A phenylalanine in the N-terminal loop marked the site studied on the target, an Fe2+ or Zn2+ uptake regulation protein from Mucilaginibacter sp. X5P1. The binder was an antibody Fv. Every structure and binding outcome here was computed rather than measured.

Target sequence: MKTFYFSPAPELPATFTGYCELHKYPLSVKKMYIVEQVLKMKATTDLDTLRNNVGQYCSGVSKSSVYQVLQWMIENGFVQKNINGHAQKVLYSPLGNRTSQ

Starting Fv: VH: DVQLQESGPSLVKPSQTLSLTCSVTGDSVTSGTWSWIRKFPGNRLEYMGYVSSSGSTNYNPSLKSRISITRDTSKNQYYLDLNSVTTEDTATYYCANYSGDYWGQGTLVTVSA VL: DIVLTQSPATLSVTPGNSVSLSCRASQSVEDFLHWYQQKSHESPRLLIKAASKLDSGIPSRFSGSGSGTDFTLSINSVETEDFGMYFCQQFSSLLQTFGGGTKLEIK

Predicted complex (target, then binder):
């Protein structure tokens, strides 16, 4: 069964790409695929699930790469990090659209 | 099977607009990302830009003031418009999908007075 | 811009011998690099996706390796239909770029 990667091209909101440009955060295509999947989260999600989701669109994405992008997004208010004390598991959720540009 | 085919004039005068059509069969122009690429004499390839599945565009900065890539979803076509051409725009023009799996046959466009 | 430098510019080989073609990037493109073959009067043909993934229908004598800035296309036991131009393309940035090409010709 043929797996088709890198299609379609990643798409990010103009407000996000404008923010990255203002804050000098360079967006490679790999980072764009990661951010796209992060912004599409509908529920809280762990790192393994996020990496697997990105992996459907681009090969060679490591958990470390996803983690580094998540850390930047947390620091900049796009993602919330939660620790599930019962399961001792780190979960991530989007904070919605940024209101100031 | 996805197939791409370029069409348009083979000769364009300087200062005019170069306009090309890519006809897509076997896939919807709204379900993919579609590119224009050109090959200059001397085998240099240049990525010109794309139109995404949502209709958003991304252009090579060296062309950004002159290029437009659009689509017509009812005809399943996408287009290249390159304004204010010079002889340096003489090249073979290709349409292709973003991942590079499918390419048209290419069309040579000569810019000459 | 990310510059891709291909070497050698021309490579002469006797059919049956093996060759390696180099593509070097001016900055890391990770594994976001494709290899294409283009024969005279034809469109480019995708050979290798993402540095090392053989595209469907491409003979197994072709292989790709490398990541970051140094990439290699290898052809084991070159056949007569393999002669032509070979290009690398990076797509790590939205401004995609191509290498200058290597011409593979009969010795």

Binder residues are labelled HC (heavy chain) or LC (light chain) and numbered sequentially along each chain; unlabelled residues belong to the target. Initially, target Phe6 lay against LC Phe32, LC Ala50 and LC Phe91. The heavy chain covered Ala9 and hydrogen-bonded to Glu11, while the light chain also reached the helical residues Val29, Lys30 and Met32. Each round mutated the best design so far, called the reference.

## Round 1: HC 98

The mutation examined first, HC p.Tyr98Phe, diminished predicted binding. HC Tyr98, in CDR-H3, had rested on Ala9. Although only a hydroxyl was removed, the variant could not be placed reliably on the target, so its contacts offered no explanation. The starting design remained the reference.

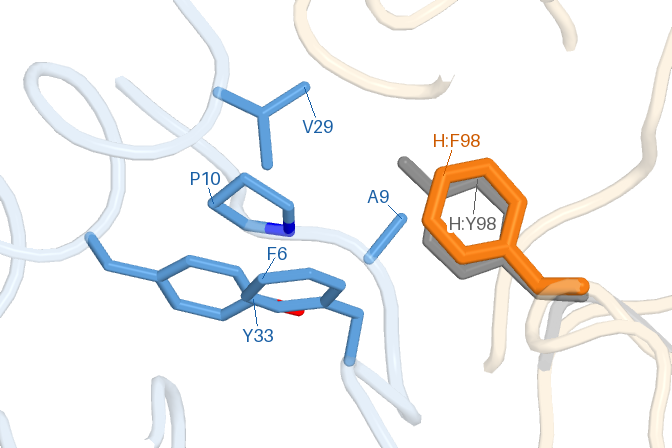
HC p.Tyr98Phe is shown with the old side chain gray, the new one orange, and target residues, including Phe6, Ala9 and Val29, blue. These views use one predicted model apiece and draw its polar contacts as dashes; the text goes by what most predictions agree on, which may be fewer bonds.

## Round 2: HC 32 and LC 92

Relative to the reference, HC p.Gly32Asp/LC p.Ser92Tyr improved modelled binding. In CDR-H1, aspartate hydrogen-bonded to Ser7, where glycine had made no lasting contact. In CDR-L3, tyrosine kept the backbone hydrogen bond with Val29 and added packing against Ser28. The HC Ser99 backbone also bonded to Ser7, and LC Leu94 reached Pro10. Either mutation could have been responsible, and both entered the new reference.

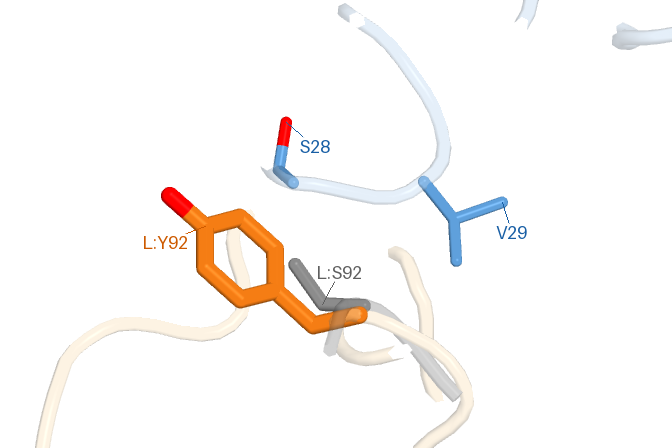
LC p.Ser92Tyr is shown beside target Ser28 and Val29.

## Round 3: HC 32 and LC 32

For this binder, HC p.Asp32Ser/LC p.Phe32Arg was predicted to hinder binding severely, and it was discarded. No dependable complex emerged. The aspartate had bonded to Ser7, and the CDR-L1 phenylalanine had contacted Phe6, Val29, Lys30 and Cys58. Arginine plausibly suited that largely nonpolar, lysine-edged patch poorly, though its effect was not isolated.

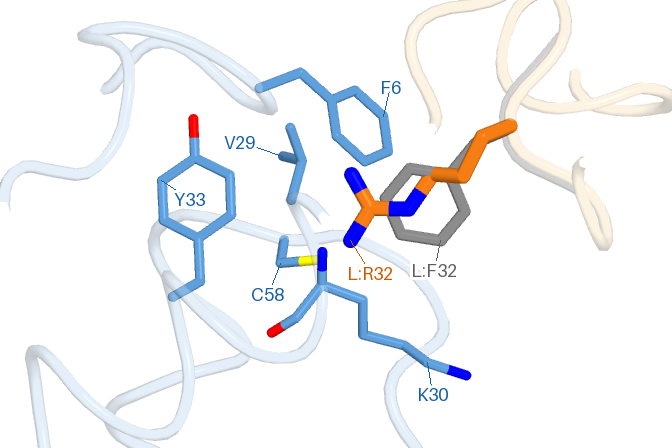
LC p.Phe32Arg is laid onto the earlier pose among target Phe6, Val29, Lys30 and Cys58.

## Round 4: HC 98

Carrying HC p.Tyr98Phe, the updated design probably bound no differently from the reference. Phenylalanine covered Ala9 as tyrosine had, although LC Leu94 lost touch with Pro10. The contrast with round 1 suggested that the hydroxyl's value depended on the surrounding sequence. Tyrosine was retained.

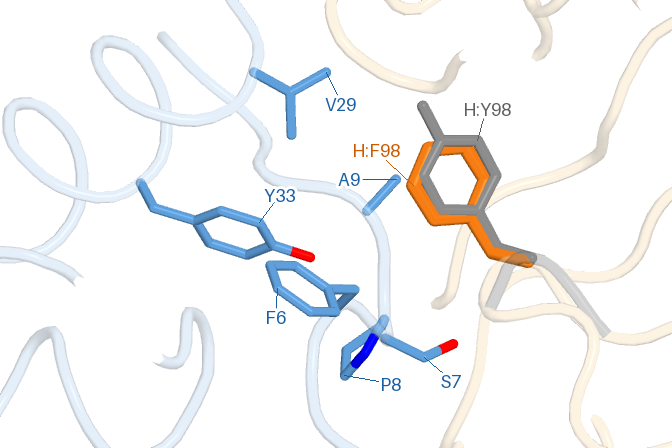
HC p.Tyr98Phe appears with target Phe6, Ala9, Val29 and Tyr33.

## Round 5: HC 98

Next came HC p.Tyr98Trp, which enhanced computed binding. Tyrosine had packed against Ala9, whereas tryptophan also reached Phe6 and Val29. Its larger ring apparently bridged nonpolar surfaces of the loop and helix, outweighing the loss of HC Thr33 packing against Pro8 and of the HC Ser99 backbone bond to Ser7. This variant became the reference.

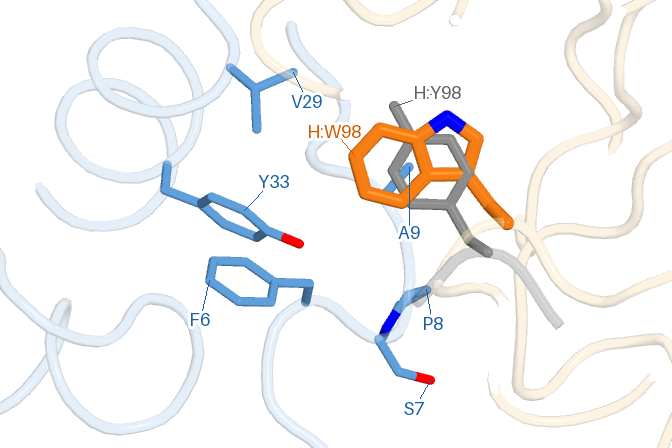
HC p.Tyr98Trp is drawn among target Phe6, Ala9, Val29 and Tyr33.

## Round 6: HC 32 and LC 92

The HC p.Asp32Trp/LC p.Tyr92Thr variant greatly reduced predicted binding and was dropped. Tryptophan lay against Ser7 and Pro8 but lacked aspartate's hydrogen bond. Threonine preserved the backbone bond with Val29 while giving up Ser28, and LC Ala50 parted from Phe6. The added bulk seemingly could not repay these losses, though neither mutation was tested alone.

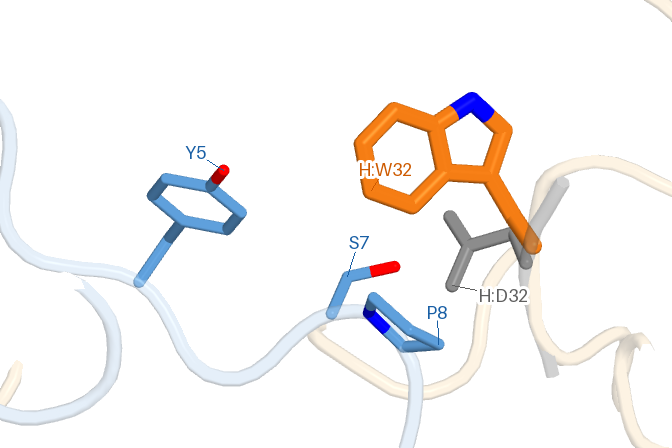
HC p.Asp32Trp is shown near target Tyr5, Ser7 and Pro8.

## Round 7: HC 53

In the model, HC p.Ser53Asn was binding-neutral. This CDR-H2 position exchanged a hydrogen bond to Glu11 for contact with Pro8. Glu11 also lost packing from HC Ser52 and a backbone bond from HC Ser54, but gained a hydrogen bond from HC Ser56, which perhaps compensated. The reference stood.

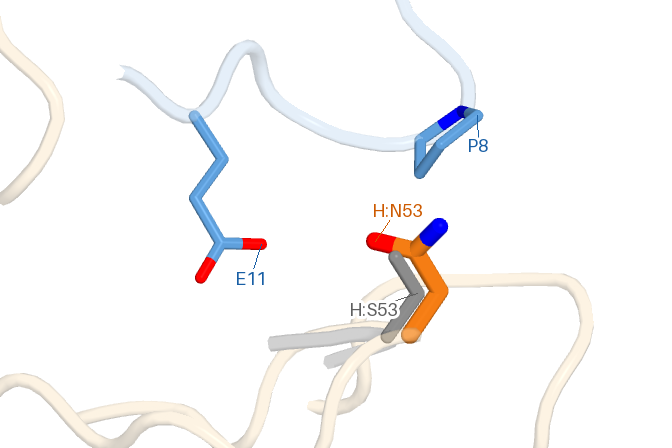
HC p.Ser53Asn appears with target Pro8 and Glu11.

## Round 8: HC 56 and HC 101

With HC p.Ser56Arg/HC p.Asp101Thr, the Fv was expected to bind much like the reference. Where serine had only grazed Glu11, arginine formed a salt bridge and also bonded to the Leu12 backbone. HC Ser53 gained contact with Pro8, while HC 101 had no stable target partner before or after. The cost of desolvating the charges may have cancelled the gain. Neither mutation was kept.

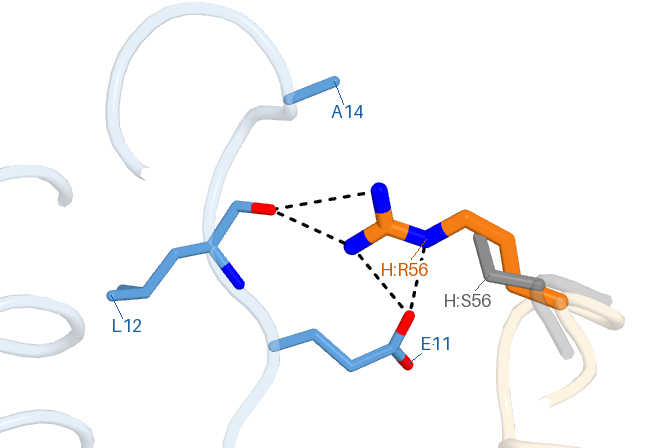
HC p.Ser56Arg is drawn beside target Glu11, Leu12 and Ala14.

## Round 9: HC 97 and LC 92

When HC p.Asn97Lys/LC p.Tyr92Leu was examined, predicted binding fell. Lysine, like asparagine, merely brushed Ser7, and leucine preserved tyrosine's contacts with Ser28 and Val29. HC Asp32 gained packing against Pro8, while HC Ser99 lost Phe6. These small changes did not clearly explain the decline, and the pair was set aside.

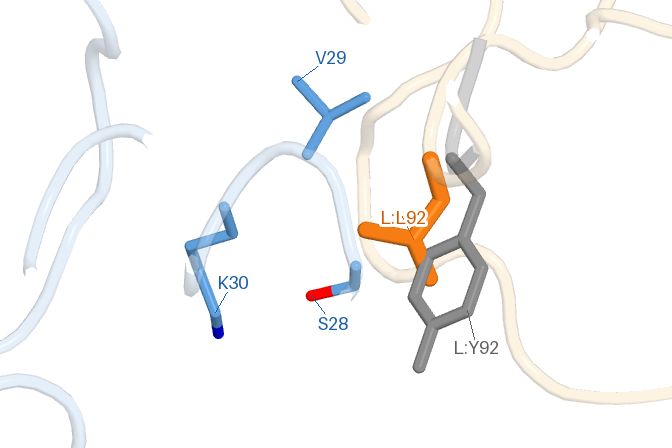
LC p.Tyr92Leu is shown with target Ser28, Val29 and Lys30.

## Round 10: LC 94

Compared with the reference, LC p.Leu94Met did essentially nothing to computed binding. Methionine kept this CDR-L3 position against Pro10, Val29 and Met32 and extended to Ala9, but HC Trp98 lost Phe6. One hydrophobic contact seemed to have been traded for another, and leucine stayed.

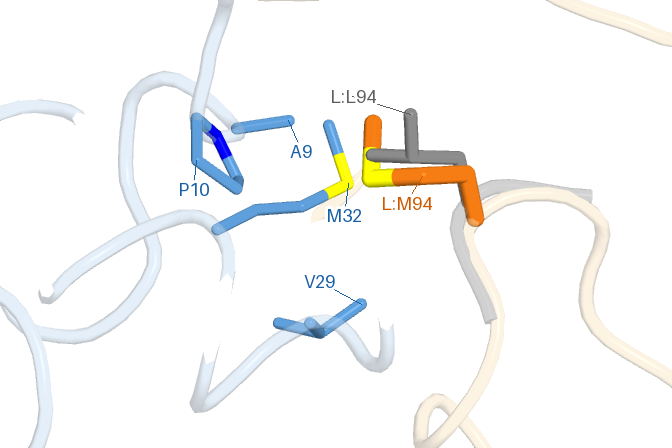
LC p.Leu94Met appears among target Ala9, Pro10, Val29 and Met32.

## Round 11: HC 33

HC p.Thr33Glu strongly hindered modelled binding and was rejected. The CDR-H1 threonine had both packed against Ala9 and hydrogen-bonded to its backbone. The variant gave no trustworthy pose, but a longer side chain may not have fitted so close to the loop, and its charge may have repelled Glu11.

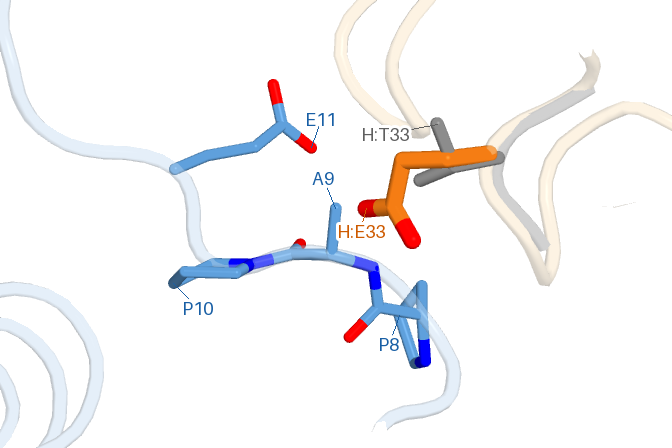
HC p.Thr33Glu is superimposed on the earlier pose beside target Pro8, Ala9, Pro10 and Glu11.

## Round 12: HC 54

Bearing HC p.Ser54Lys, the binder was predicted to match the reference. Lysine lay against Glu11 without forming a salt bridge or keeping serine's hydrogen bonds. Glu11 also lost HC Ser52 packing and its bond from HC Ser53, but HC Ser56 again supplied a hydrogen bond, suggesting some redundancy among these serines. The mutation was not adopted.

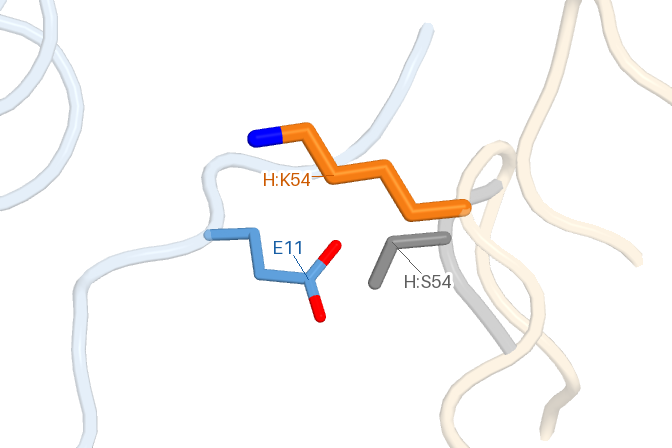
HC p.Ser54Lys is drawn next to target Glu11.

## Round 13: HC 97

This round examined HC p.Asn97Thr, which left predicted binding about the same. Asparagine's glancing contact with Ser7 disappeared, so that contact had presumably contributed little from CDR-H3. The reference was unchanged.

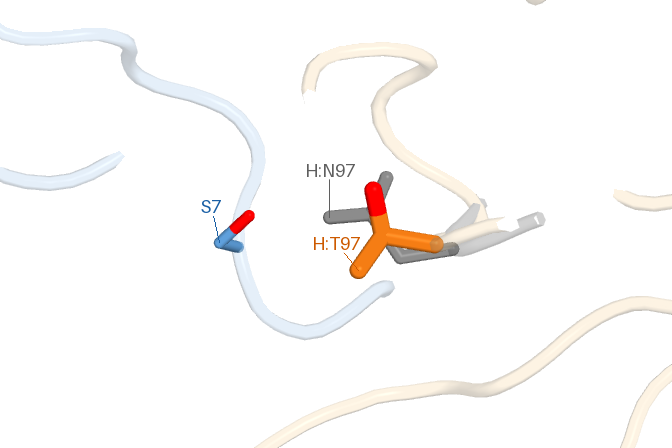
HC p.Asn97Thr is shown with target Ser7.

## Round 14: HC 52 and HC 53

Against the reference, HC p.Ser52Thr/HC p.Ser53Arg reduced computed binding. Threonine maintained serine's contacts with Glu11, while arginine leaned on Pro8 and now bonded to Glu11 through the backbone. HC Thr33 lost its bond to Ala9, HC Ser99 left Phe6, and LC Leu94 left Pro10. Added bulk in CDR-H2 may have unsettled the target loop, and both serines were retained.

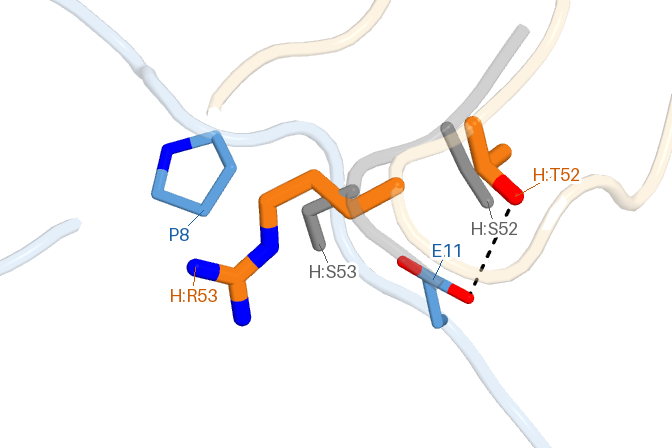
HC p.Ser52Thr/HC p.Ser53Arg appears beside target Pro8 and Glu11.

## Round 15: HC 99

For this Fv, HC p.Ser99Thr was predicted to hinder binding. The CDR-H3 serine had touched Phe6, and threonine touched both Phe6 and Ser7. The contacts therefore did not explain the result, although a branched side chain might have crowded the loop. Serine stayed.

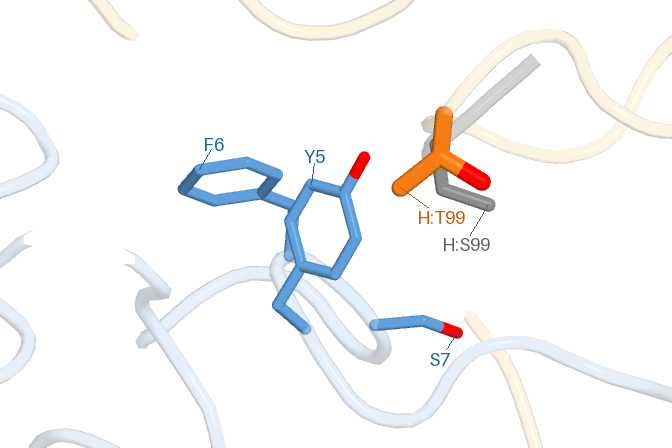
HC p.Ser99Thr is drawn with target Tyr5, Phe6 and Ser7.

## Round 16: HC 97

Carrying HC p.Asn97Asp, the design was probably a weaker binder than the reference, and it was not kept. The marginal contact with Ser7 vanished, but threonine had lost it without penalty. The new charge, possibly unfavorable at the base of CDR-H3, was a likelier cause.

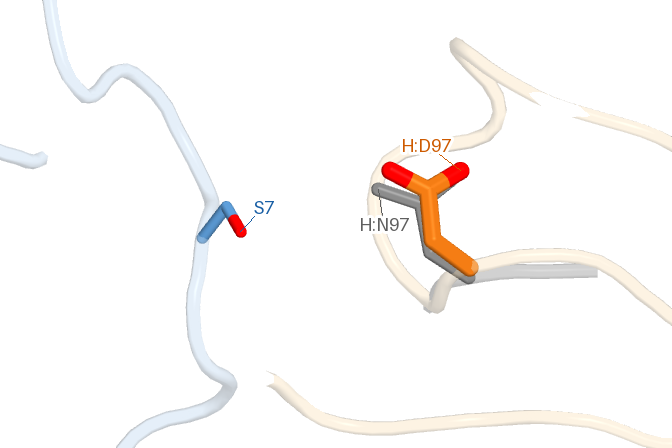
HC p.Asn97Asp is shown with target Ser7.

## Round 17: LC 92

The reversion LC p.Tyr92Ser left modelled binding essentially unaffected. Packing against Ser28 was lost, while the backbone bond with Val29 persisted. This pointed to HC Asp32 as the likelier source of the gain in round 2, although HC Trp98 had since altered the background. The reference kept its tyrosine.

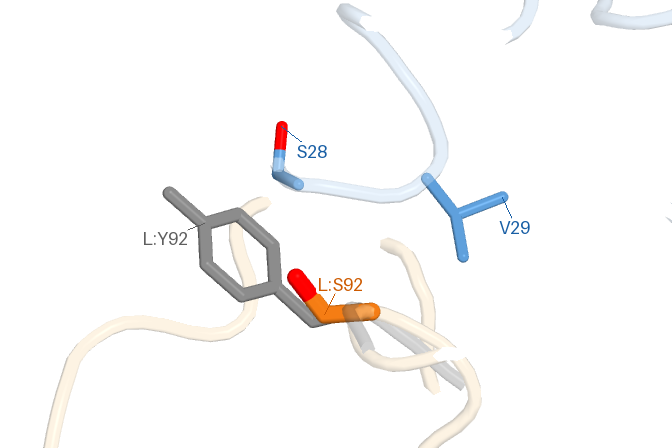
LC p.Tyr92Ser appears beside target Ser28 and Val29.

## Round 18: HC 33

The HC p.Thr33Tyr variant sharply reduced predicted binding and was discarded. Threonine had held Ala9; in a shifted pose, tyrosine contacted Ala9, Pro10 and Met32 and bonded to the Pro10 backbone. HC Trp98 gained Pro10 packing and hydrogen bonds to target Tyr33 and the Phe6 backbone. However, HC Asp32 released Ser7 and HC Ser52 released Glu11. The large ring had apparently displaced the binder from these polar anchors.

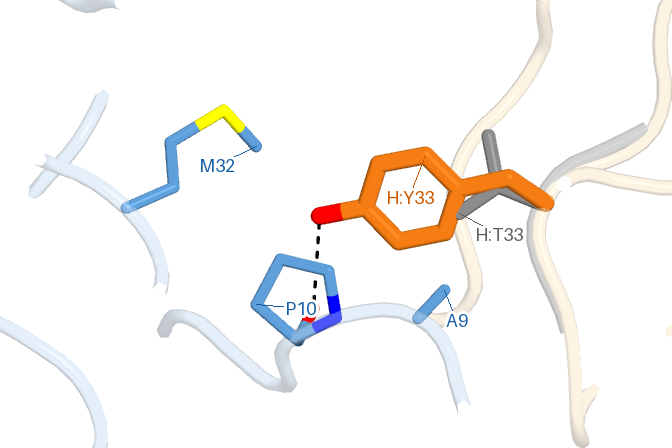
HC p.Thr33Tyr is shown near target Ala9, Pro10 and Met32, with the old binder laid onto the new pose.

## What the predictions favored

The best design overall arose in round 5 and carried HC p.Gly32Asp/HC p.Tyr98Trp/LC p.Ser92Tyr. It was predicted to bind far better than the starting Fv, with moderate confidence in the modelled interface.

Final Fv: VH: DVQLQESGPSLVKPSQTLSLTCSVTGDSVTSDTWSWIRKFPGNRLEYMGYVSSSGSTNYNPSLKSRISITRDTSKNQYYLDLNSVTTEDTATYYCANWSGDYWGQGTLVTVSA VL: DIVLTQSPATLSVTPGNSVSLSCRASQSVEDFLHWYQQKSHESPRLLIKAASKLDSGIPSRFSGSGSGTDFTLSINSVETEDFGMYFCQQFYSLLQTFGGGTKLEIK

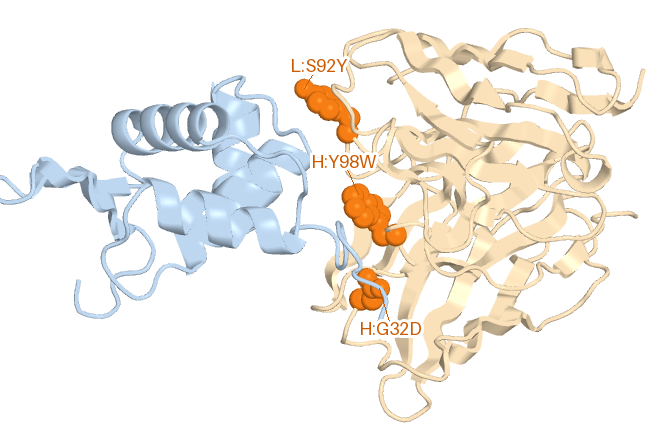
The final complex is shown with the target pale blue, the binder pale orange, and side chains that differ from the start as orange spheres.

The predictions favored hydrophobic cover across the target's loop and helix. Tryptophan at HC 98, spanning Phe6, Ala9 and Val29, was the only mutation that helped on its own. LC Ala50 and LC Phe91 flanked Phe6, LC Phe32 covered Val29, Lys30 and Cys58, and LC Glu30 paired with Lys30. Either leucine or methionine served at LC 94, while LC 92, bonding through its backbone, accepted tyrosine or serine.

Along the loop, the models preferred compact polar side chains: aspartate at HC 32 for Ser7, threonine at HC 33 for Ala9, serine at HC 99 beside Phe6, and CDR-H2 hydroxyls around Glu11, where positive charges brought no net gain. HC 97 fared best with neutral asparagine or threonine.

The predictions argued most clearly against a large or acidic residue at HC 33, and also against threonine at HC 99 and aspartate at HC 97. Arginine at LC 32, tryptophan at HC 32, lysine at HC 97 and joint enlargement of HC 52 and HC 53 were suspect, on the evidence of paired mutations alone. Extra contacts seldom improved predicted binding by themselves; the favored design added them while keeping its hydrogen bonds to Ser7, Ala9 and Glu11.